Reshaping a nanobody's interface with an actinomycete carrier protein

The target is a carrier domain-containing protein from Actinomycetes, or possibly one domain of it: MSTRTPEEIRESLLTLLGGIKRRDVRAALDDDDNFMRALHLDSLDAVELTVQLGAEFGFEFGTEDEDLDALQSLSALTALVAKRAAA

The starting binder is a 126-residue nanobody: QVQLVESGGGPVEAGGSLRLSCAASGRLDAADALAWFRQAPGKEREFLSVLVGFGIVTSIADSVKGRFTMSRDPAKITVYLQMNGLKPEDTAVYYCAASPEYSRRLLKNPDFYSDWGQGTQVTVSS

Predicted structure:
């Protein structure tokens, strides 16, 4: 089983966010944008995001500073998911 | 602009507990940071905790870890500060604050927050 590349993780995250918002989100996002603001995530979207990250990647947010960073951009979230999936 | 209203303060004996509430309304989204600060008389505002992404990530100041816990109502934009083991030095006005953008380096700086509640007084007697 091959390890996912960062680009594969990024594409999976875009598909996941698209499922949450029920539309293709790629036109609305650059990698450095705050995706929560760009997509206007509400509280239910936030809950669904955590559920889907767990289901797709076995990923959980912690309470570390890097977890705060991961909410700032798609690239930061991709990097954190890749980091924790490799462990 | 976000409107913030704190409640739940009051007098409490040392060793006691209080739960503060902050009701947020107005234009708020997942990118907003919501935080608790406190200010004792004659002192600067002290960071206590911050929540982003409607609670996806929270952080709490080391000085109150183990005694204070930040949480949220999952159905509403209401955040709580549970305070246990209260001490006279916890006497302060407690403030809820919001910022439309967040950065790890700035979230503990009160100057980063643009919207503030009126504050709620907590008085811990010995």
């Amino acid at each position: 089983m091959s390890t996912r590349t960062p680009e594969e993780i990024r594409e999976s995250l875009l598909t996941l966010l698209g499922g949450i918002k029920r539309r293709d989100v790629r036109a609305a996002l650059d990698d450095d944008d705050n995706f929560m603001r760009a997509l206007h995530l509400d509280s239910l979207d936030a809950v669904e995001l955590t559920v889907q990250l767990g289901a797709e990647f076995g990923f959980e947010f912690g309470t570390e500073d890097e977890d705060l960073d991961a909410l700032q951009s798609l690239s930061a979230l991709t990097a954190l998911v890749a980091k924790r999936a490799a462990a | 602009q976000v409107q913030l209203v704190e409640s739940g303060g009051g007098p409490v004996e040392a060793g006691g507990s209080l739960r503060l509430s902050c009701a947020a309304s107005g234009r708020l989204d997942a990118a907003d940071a919501l935080a608790w600060f406190r200010q004792a008389p004659g002192k600067e505002r002290e960071f206590l905790s911050v929540l982003v992404g409607f609670g996806i990530v929270t952080s709490i100041a080391d000085s109150v870890k183990g005694r204070f816990t930040m949480s949220r109502d999952p159905a509403k934009i209401t955040v709580y500060l549970q305070m246990n083991g209260l001490k006279p030095e916890d006497t302060a006005v407690y403030y809820c604050a919001a910022s439309p953008e967040y950065s790890r380096r700035l979230l503990k700086n009160p100057d980063f927050y643009s919207d503030w509640g009126q504050g709620t007084q907590v008085t811990v007697s010995s």

The site combines a hydrophobic patch, including target Met36, Ala46, Phe61, Leu68 and Leu71, with charged residues such as Arg37, Asp42, Asp65 and Asp69. The nanobody meets it with three loops, CDR1, CDR2 and CDR3. Residues are numbered sequentially along each chain, without an antibody scheme.

None of these binders has been made or assayed, so every structure and outcome is a prediction. Each variant is built from and compared with the working design, the best one so far.

The first variant combines Asp32Tyr in CDR1 with Phe54Leu in CDR2, and is computed to be unfavorable. In the starting binder, Asp32 forms a salt bridge with target Arg37, while Phe54 lies against target Asp42 and Ser43. The variant cannot be placed reliably on the target. Losing the charge, the ring or both could be responsible, and neither replacement is kept.

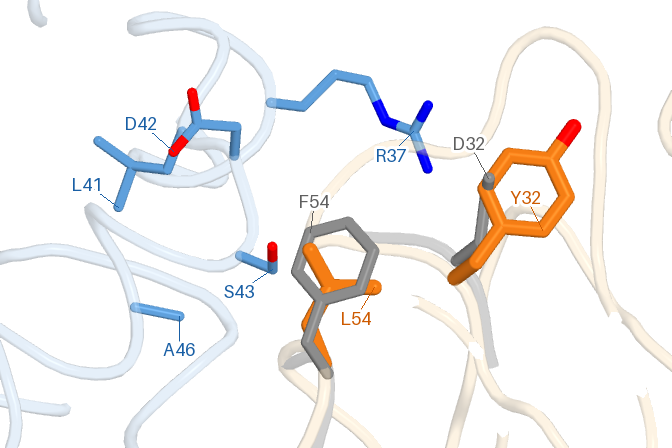
Phe54Leu and Asp32Tyr near target Arg37, Asp42 and Ser43, with old side chains in gray, new ones in orange and target residues in blue. Each close-up shows one of several predicted models, with close polar atoms joined by dashes; only those that persist from model to model count as bonds in the text.

With Ala30Leu in CDR1 and Ile56Phe in CDR2, the modelled interface deteriorates sharply. Binder Ala30 originally touches target Met36 and Leu41, and binder Ile56 nestles among target Ala46, Thr50, Phe61 and Leu71. Both replacements add bulk, so crowding is plausible, but there is no dependable structure to show where.

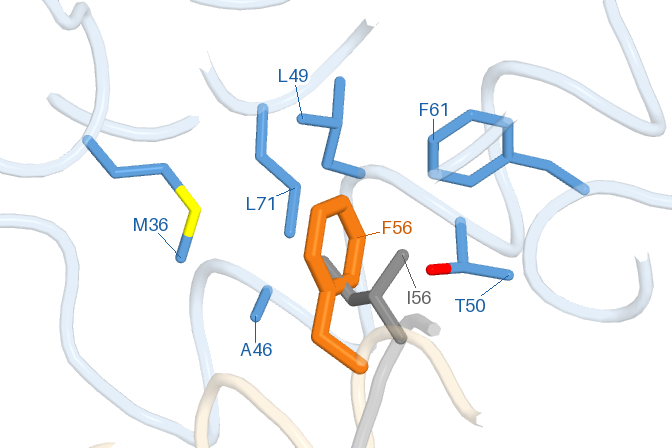
Ile56Phe among target Ala46, Thr50, Phe61 and Leu71.

Ile56Lys alone is computed to be strongly unfavorable. The binder's position becomes uncertain, but the isoleucine's largely nonpolar surroundings suggest a reason. A lysine there would have to shed water from its charged tip with little to compensate.

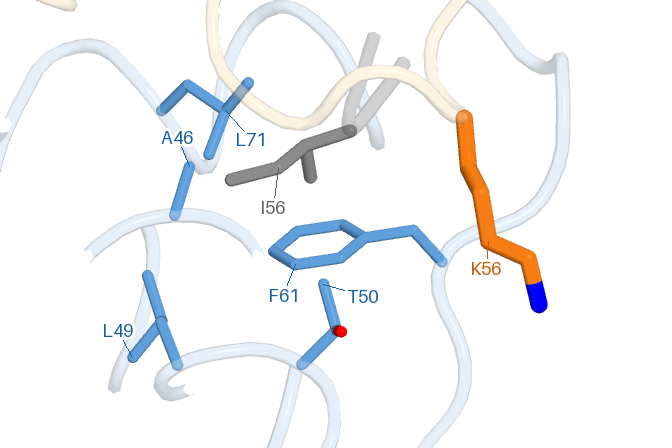
Ile56Lys, laid onto the earlier design's pose, near target Ala46, Phe61 and Leu71.

Pairing Ala30Leu with Ser103Gly in CDR3 leaves the modelled interface about as good as before. Binder residue 30 trades target Met36 and Leu41 for Asp42, while binder residue 103 only grazes target Gln72 in either form. Elsewhere, binder Val50 and Ser59 reach target Leu68, and binder Arg104 loses its salt bridge to target Asp69. These shifts may cancel, and the starting design stays. Since Leu30 is tolerated here, Ile56Phe looks the likelier problem in the earlier pair.

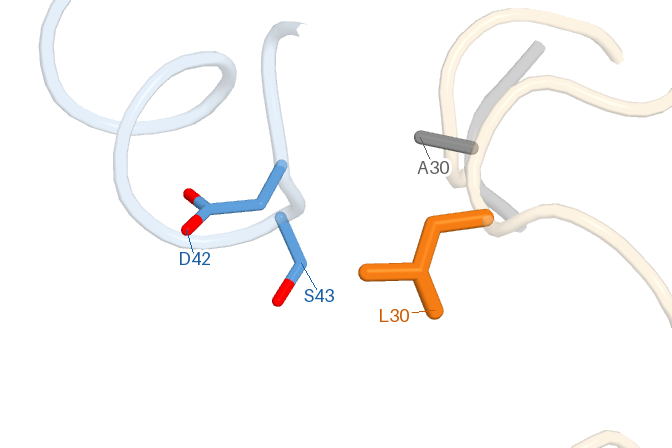
Ala30Leu beside target Asp42 and Ser43, with the old binder laid onto the new pose.

The next variant carries Arg27Lys in CDR1 and Tyr102Phe in CDR3, and the modelled interface improves. Binder residue 27 has no stable contact before or after. Phe102 keeps the ring against target Met36, Leu71 and Gln72, giving up the tyrosine's hydrogen bond to the Leu71 backbone and gaining a backbone hydrogen bond to Gln72. Binder Arg72 also bonds to target Ser43. The new bonds may help, though neither replacement can be credited alone. Both enter the working design.

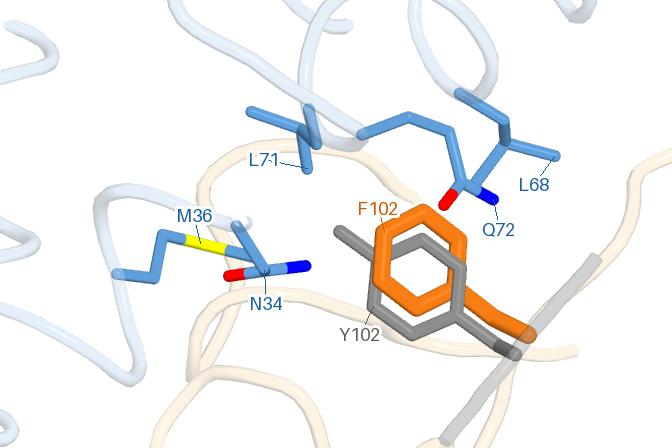
Tyr102Phe beside target Met36, Leu71 and Gln72.

Arg104Lys with Leu107Pro, both in CDR3, is computed to be unfavorable. The arginine lies along target Asp65, Glu66 and Asp69, forming a salt bridge with Asp69, whereas the lysine makes only a backbone hydrogen bond to target Gln72. The proline loses the leucine's contact with target Leu68. Because proline restricts the backbone, it may also distort the loop.

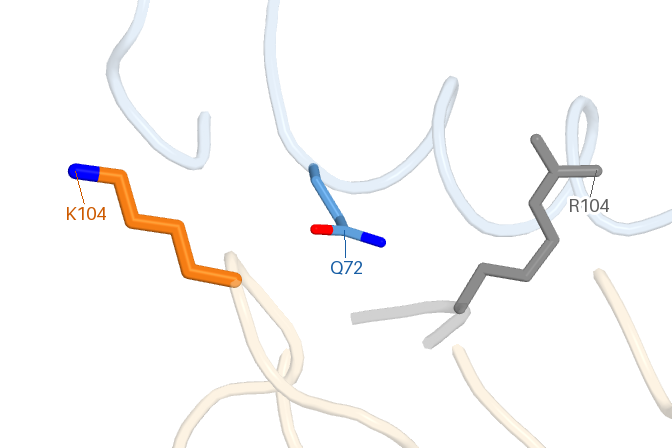
Arg104Lys near target Gln72, with the old binder laid onto the new pose.

When Ala31Arg in CDR1 accompanies Ile56Tyr, the modelled interface deteriorates greatly. No trustworthy arrangement emerges, so the old contacts are the only guide. Binder Ala31 rests against target Arg37, where another arginine could be repelled, and tyrosine brings a large ring with a polar tip into the isoleucine's hydrophobic niche.

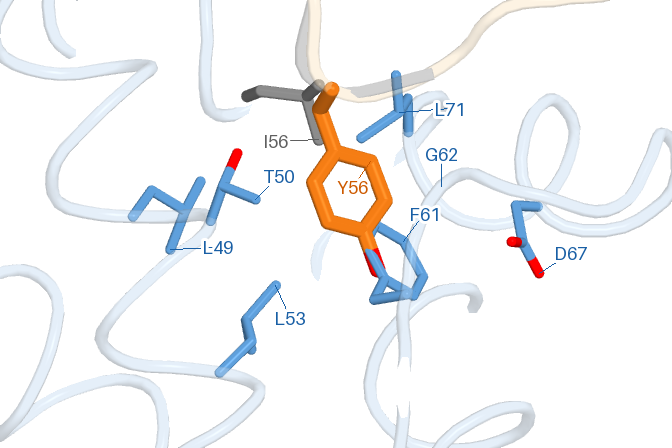
Ile56Tyr, laid onto the earlier design's pose, near target Leu49, Phe61, Asp67 and Leu71.

Phe102Trp by itself is computed to be unfavorable. The tryptophan retains target Leu71 and Gln72 and reaches Leu68, but loses Met36. The bond between binder Arg72 and target Ser43 also disappears. The larger ring may not seat as well in this spot.

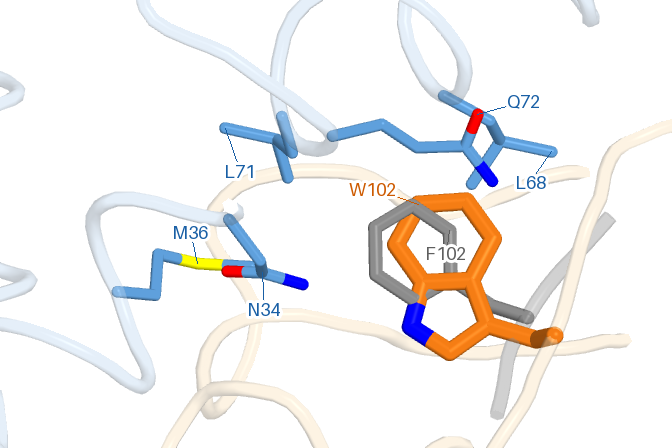
Phe102Trp among target Met36, Leu68, Leu71 and Gln72.

Combining Val52His in CDR2 with Leu107Val makes the modelled interface deteriorate severely. Both original side chains touch target Leu68, and binder Val52 also meets target Leu71. The new contacts cannot be assigned with confidence. Histidine is larger and more polar than valine, and valine is shorter than leucine, so either replacement could spoil the covering of this patch.

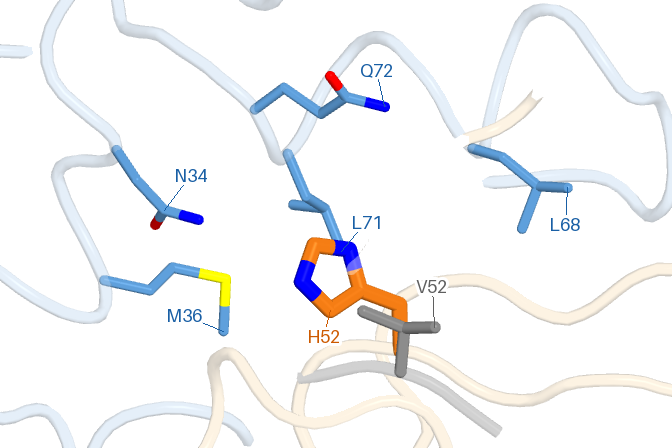
Val52His near target Met36, Leu68 and Leu71.

Ser59Leu in CDR2, together with the reversal Phe102Tyr, is computed to be strongly favorable. Where the serine hydrogen-bonds to target Asp65, the leucine spreads across target Thr63, Glu64, Asp65 and Leu68. The tyrosine keeps the phenylalanine's contacts, adds target Leu68, and hydrogen-bonds to target Asn34 and the Leu71 backbone. Broader packing and a well-partnered hydroxyl could both contribute, apparently outweighing the loss of binder Arg72's bond to target Ser43. This becomes the working design.

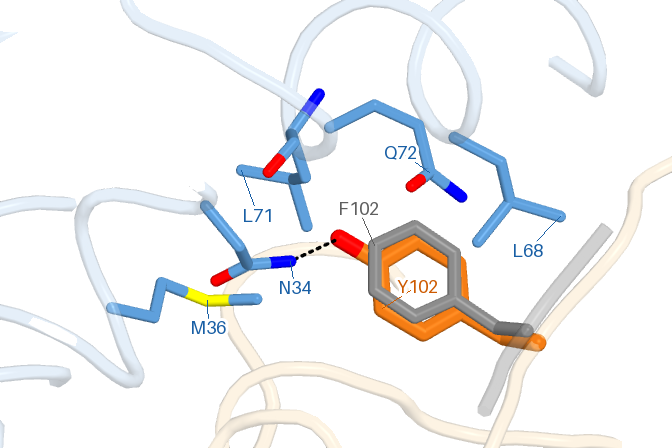
Phe102Tyr with target Asn34, Met36, Leu68, Leu71 and Gln72.

With Leu107Ile, the modelled interface improves. Both isomers touch target Leu68, and binder Arg104 gains packing against target Asp69. Isoleucine branches closer to the backbone and might settle the loop differently, but the contacts do not fully explain the gain. The replacement is carried forward.

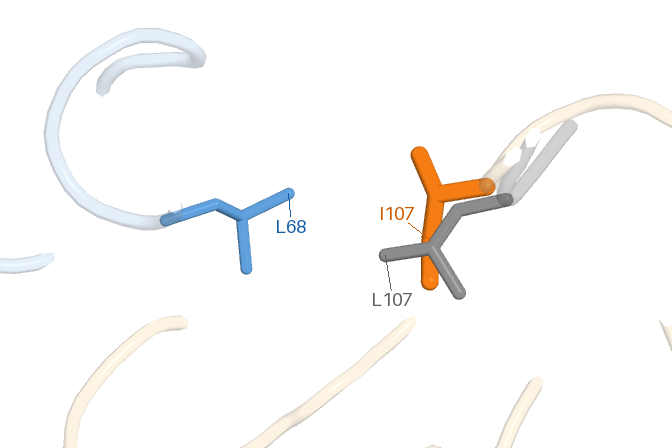
Leu107Ile beside target Leu68.

The single replacement Phe54Ser is computed to be highly unfavorable. The ring spans target Asp42, Ser43 and Ala46, while the serine reaches only Ser43. Target Met36 also exchanges its contact with binder Ala30 for one with binder Ile56. Although this edge of the site is partly polar, it seems to prefer a broad surface to a small hydroxyl-bearing side chain.

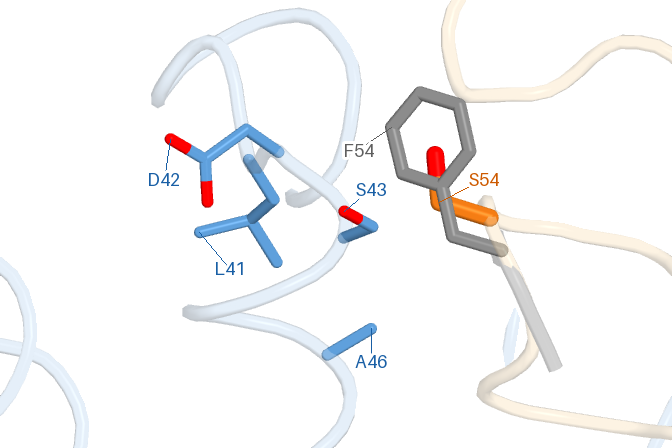
Phe54Ser near target Asp42, Ser43 and Ala46.

Arg104Lys, now on its own, is computed to be roughly neutral. The lysine stays against target Asp65, loses Glu66 and swaps the Asp69 salt bridge for a backbone hydrogen bond. Keeping a positive charge near these acids may be enough. This points toward proline as the trouble in the earlier pair, although the surrounding sequence has since changed. The working design retains arginine.

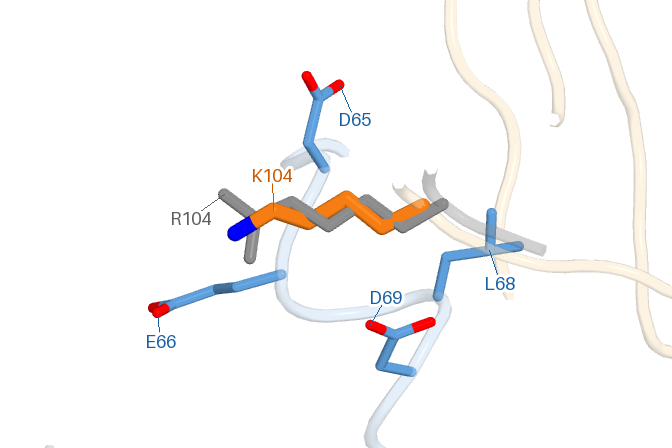
Arg104Lys alongside target Asp65, Glu66 and Asp69.

On introducing Leu59Asp, the modelled interface deteriorates dramatically. The binder no longer has a well-defined placement. Aspartate would remove the leucine's nonpolar contact with target Leu68 and put a negative charge beside target Glu64 and Asp65, making repulsion a likely factor.

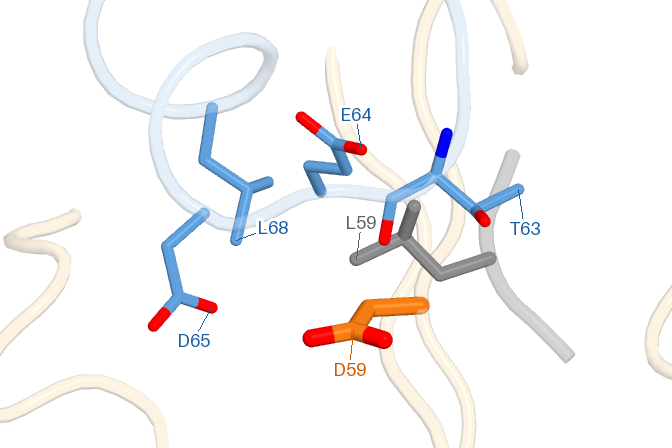
Leu59Asp near target Thr63, Glu64, Asp65 and Leu68.

Gly53Asn and Phe54Val, neighbors in CDR2, are together computed to be very unfavorable. The glycine only brushes target Met36 and Ala46, whereas the asparagine meets target Leu71, which loses contact with binder Val52. The new valine, like the serine tried there, holds only target Ser43. Losing the ring probably matters again, though replacing a flexible glycine could add its own cost.

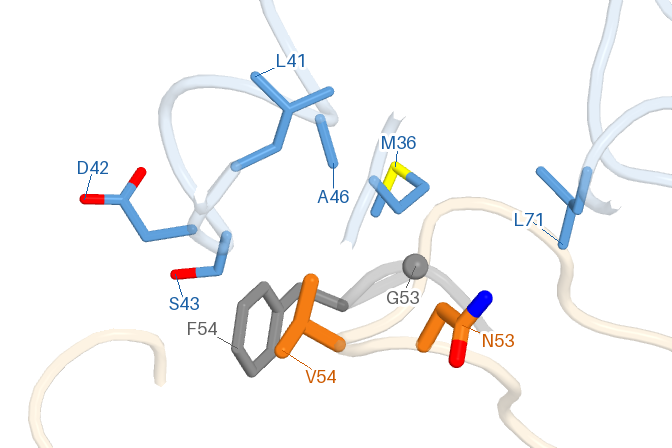
Phe54Val and Gly53Asn near target Asp42, Ser43, Ala46 and Leu71.

For Val57Arg in CDR2 with Arg104Ser, the modelled interface deteriorates steeply. Binder Val57 normally sits among target Phe61, Gly62, Asp67, Leu68 and Leu71, where a long, charged arginine may not fit. The serine meanwhile removes the charge paired with target Asp69. The variant yields no reliable complex, and the two effects cannot be separated.

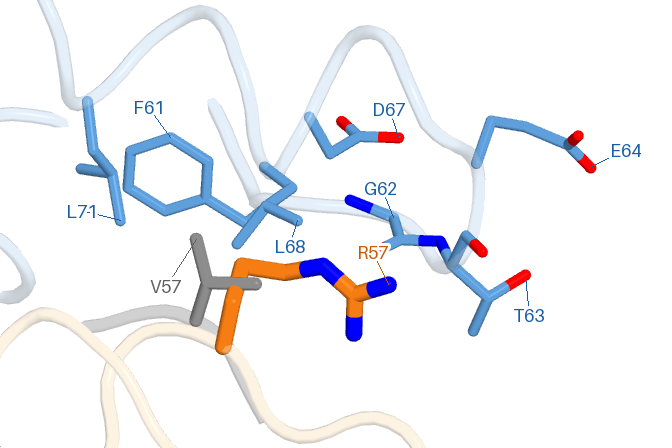
Val57Arg among target Phe61, Gly62, Asp67, Leu68 and Leu71.

The best design overall carries Arg27Lys, Ser59Leu and Leu107Ile, with its original Tyr102 restored, and its modelled interface is much improved over the start. Its sequence is: QVQLVESGGGPVEAGGSLRLSCAASGKLDAADALAWFRQAPGKEREFLSVLVGFGIVTLIADSVKGRFTMSRDPAKITVYLQMNGLKPEDTAVYYCAASPEYSRRLIKNPDFYSDWGQGTQVTVSS

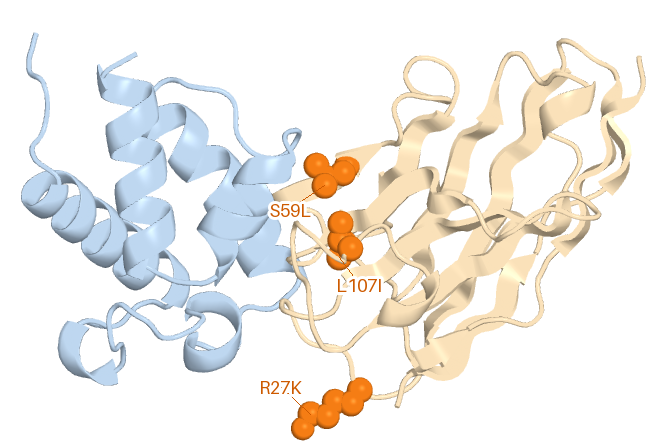
The whole final complex, with the target in pale blue, the binder in pale orange and side chains that differ from the start as orange spheres.

In this confidently predicted complex, CDR2 and CDR3 carry most of the interface. The predictions favor aliphatic side chains at binder Val52, Ile56, Val57, Leu59 and Ile107, which together cover the patch around target Phe61, Leu68 and Leu71. They also favor two rings: binder Phe54 across target Asp42, Ser43 and Ala46, and a single aromatic ring at binder position 102 against target Met36, Leu71 and Gln72. The best design has tyrosine there, though tyrosine and phenylalanine are never compared in isolation.

Around that core, the charges are complementary. Binder Asp29 pairs with target Arg37, and binder Arg104 and Lys108 pair with target Asp69 and Asp65, with lysine computed to serve about equally at 104. The clearest things to avoid in the binder, according to the predictions, are a positive charge at 56, an acid at 59, a small side chain at 54 and tryptophan at 102. Paired replacements also argue, less directly, against rings at 56, larger polar residues at 52 or 57, and proline at 107.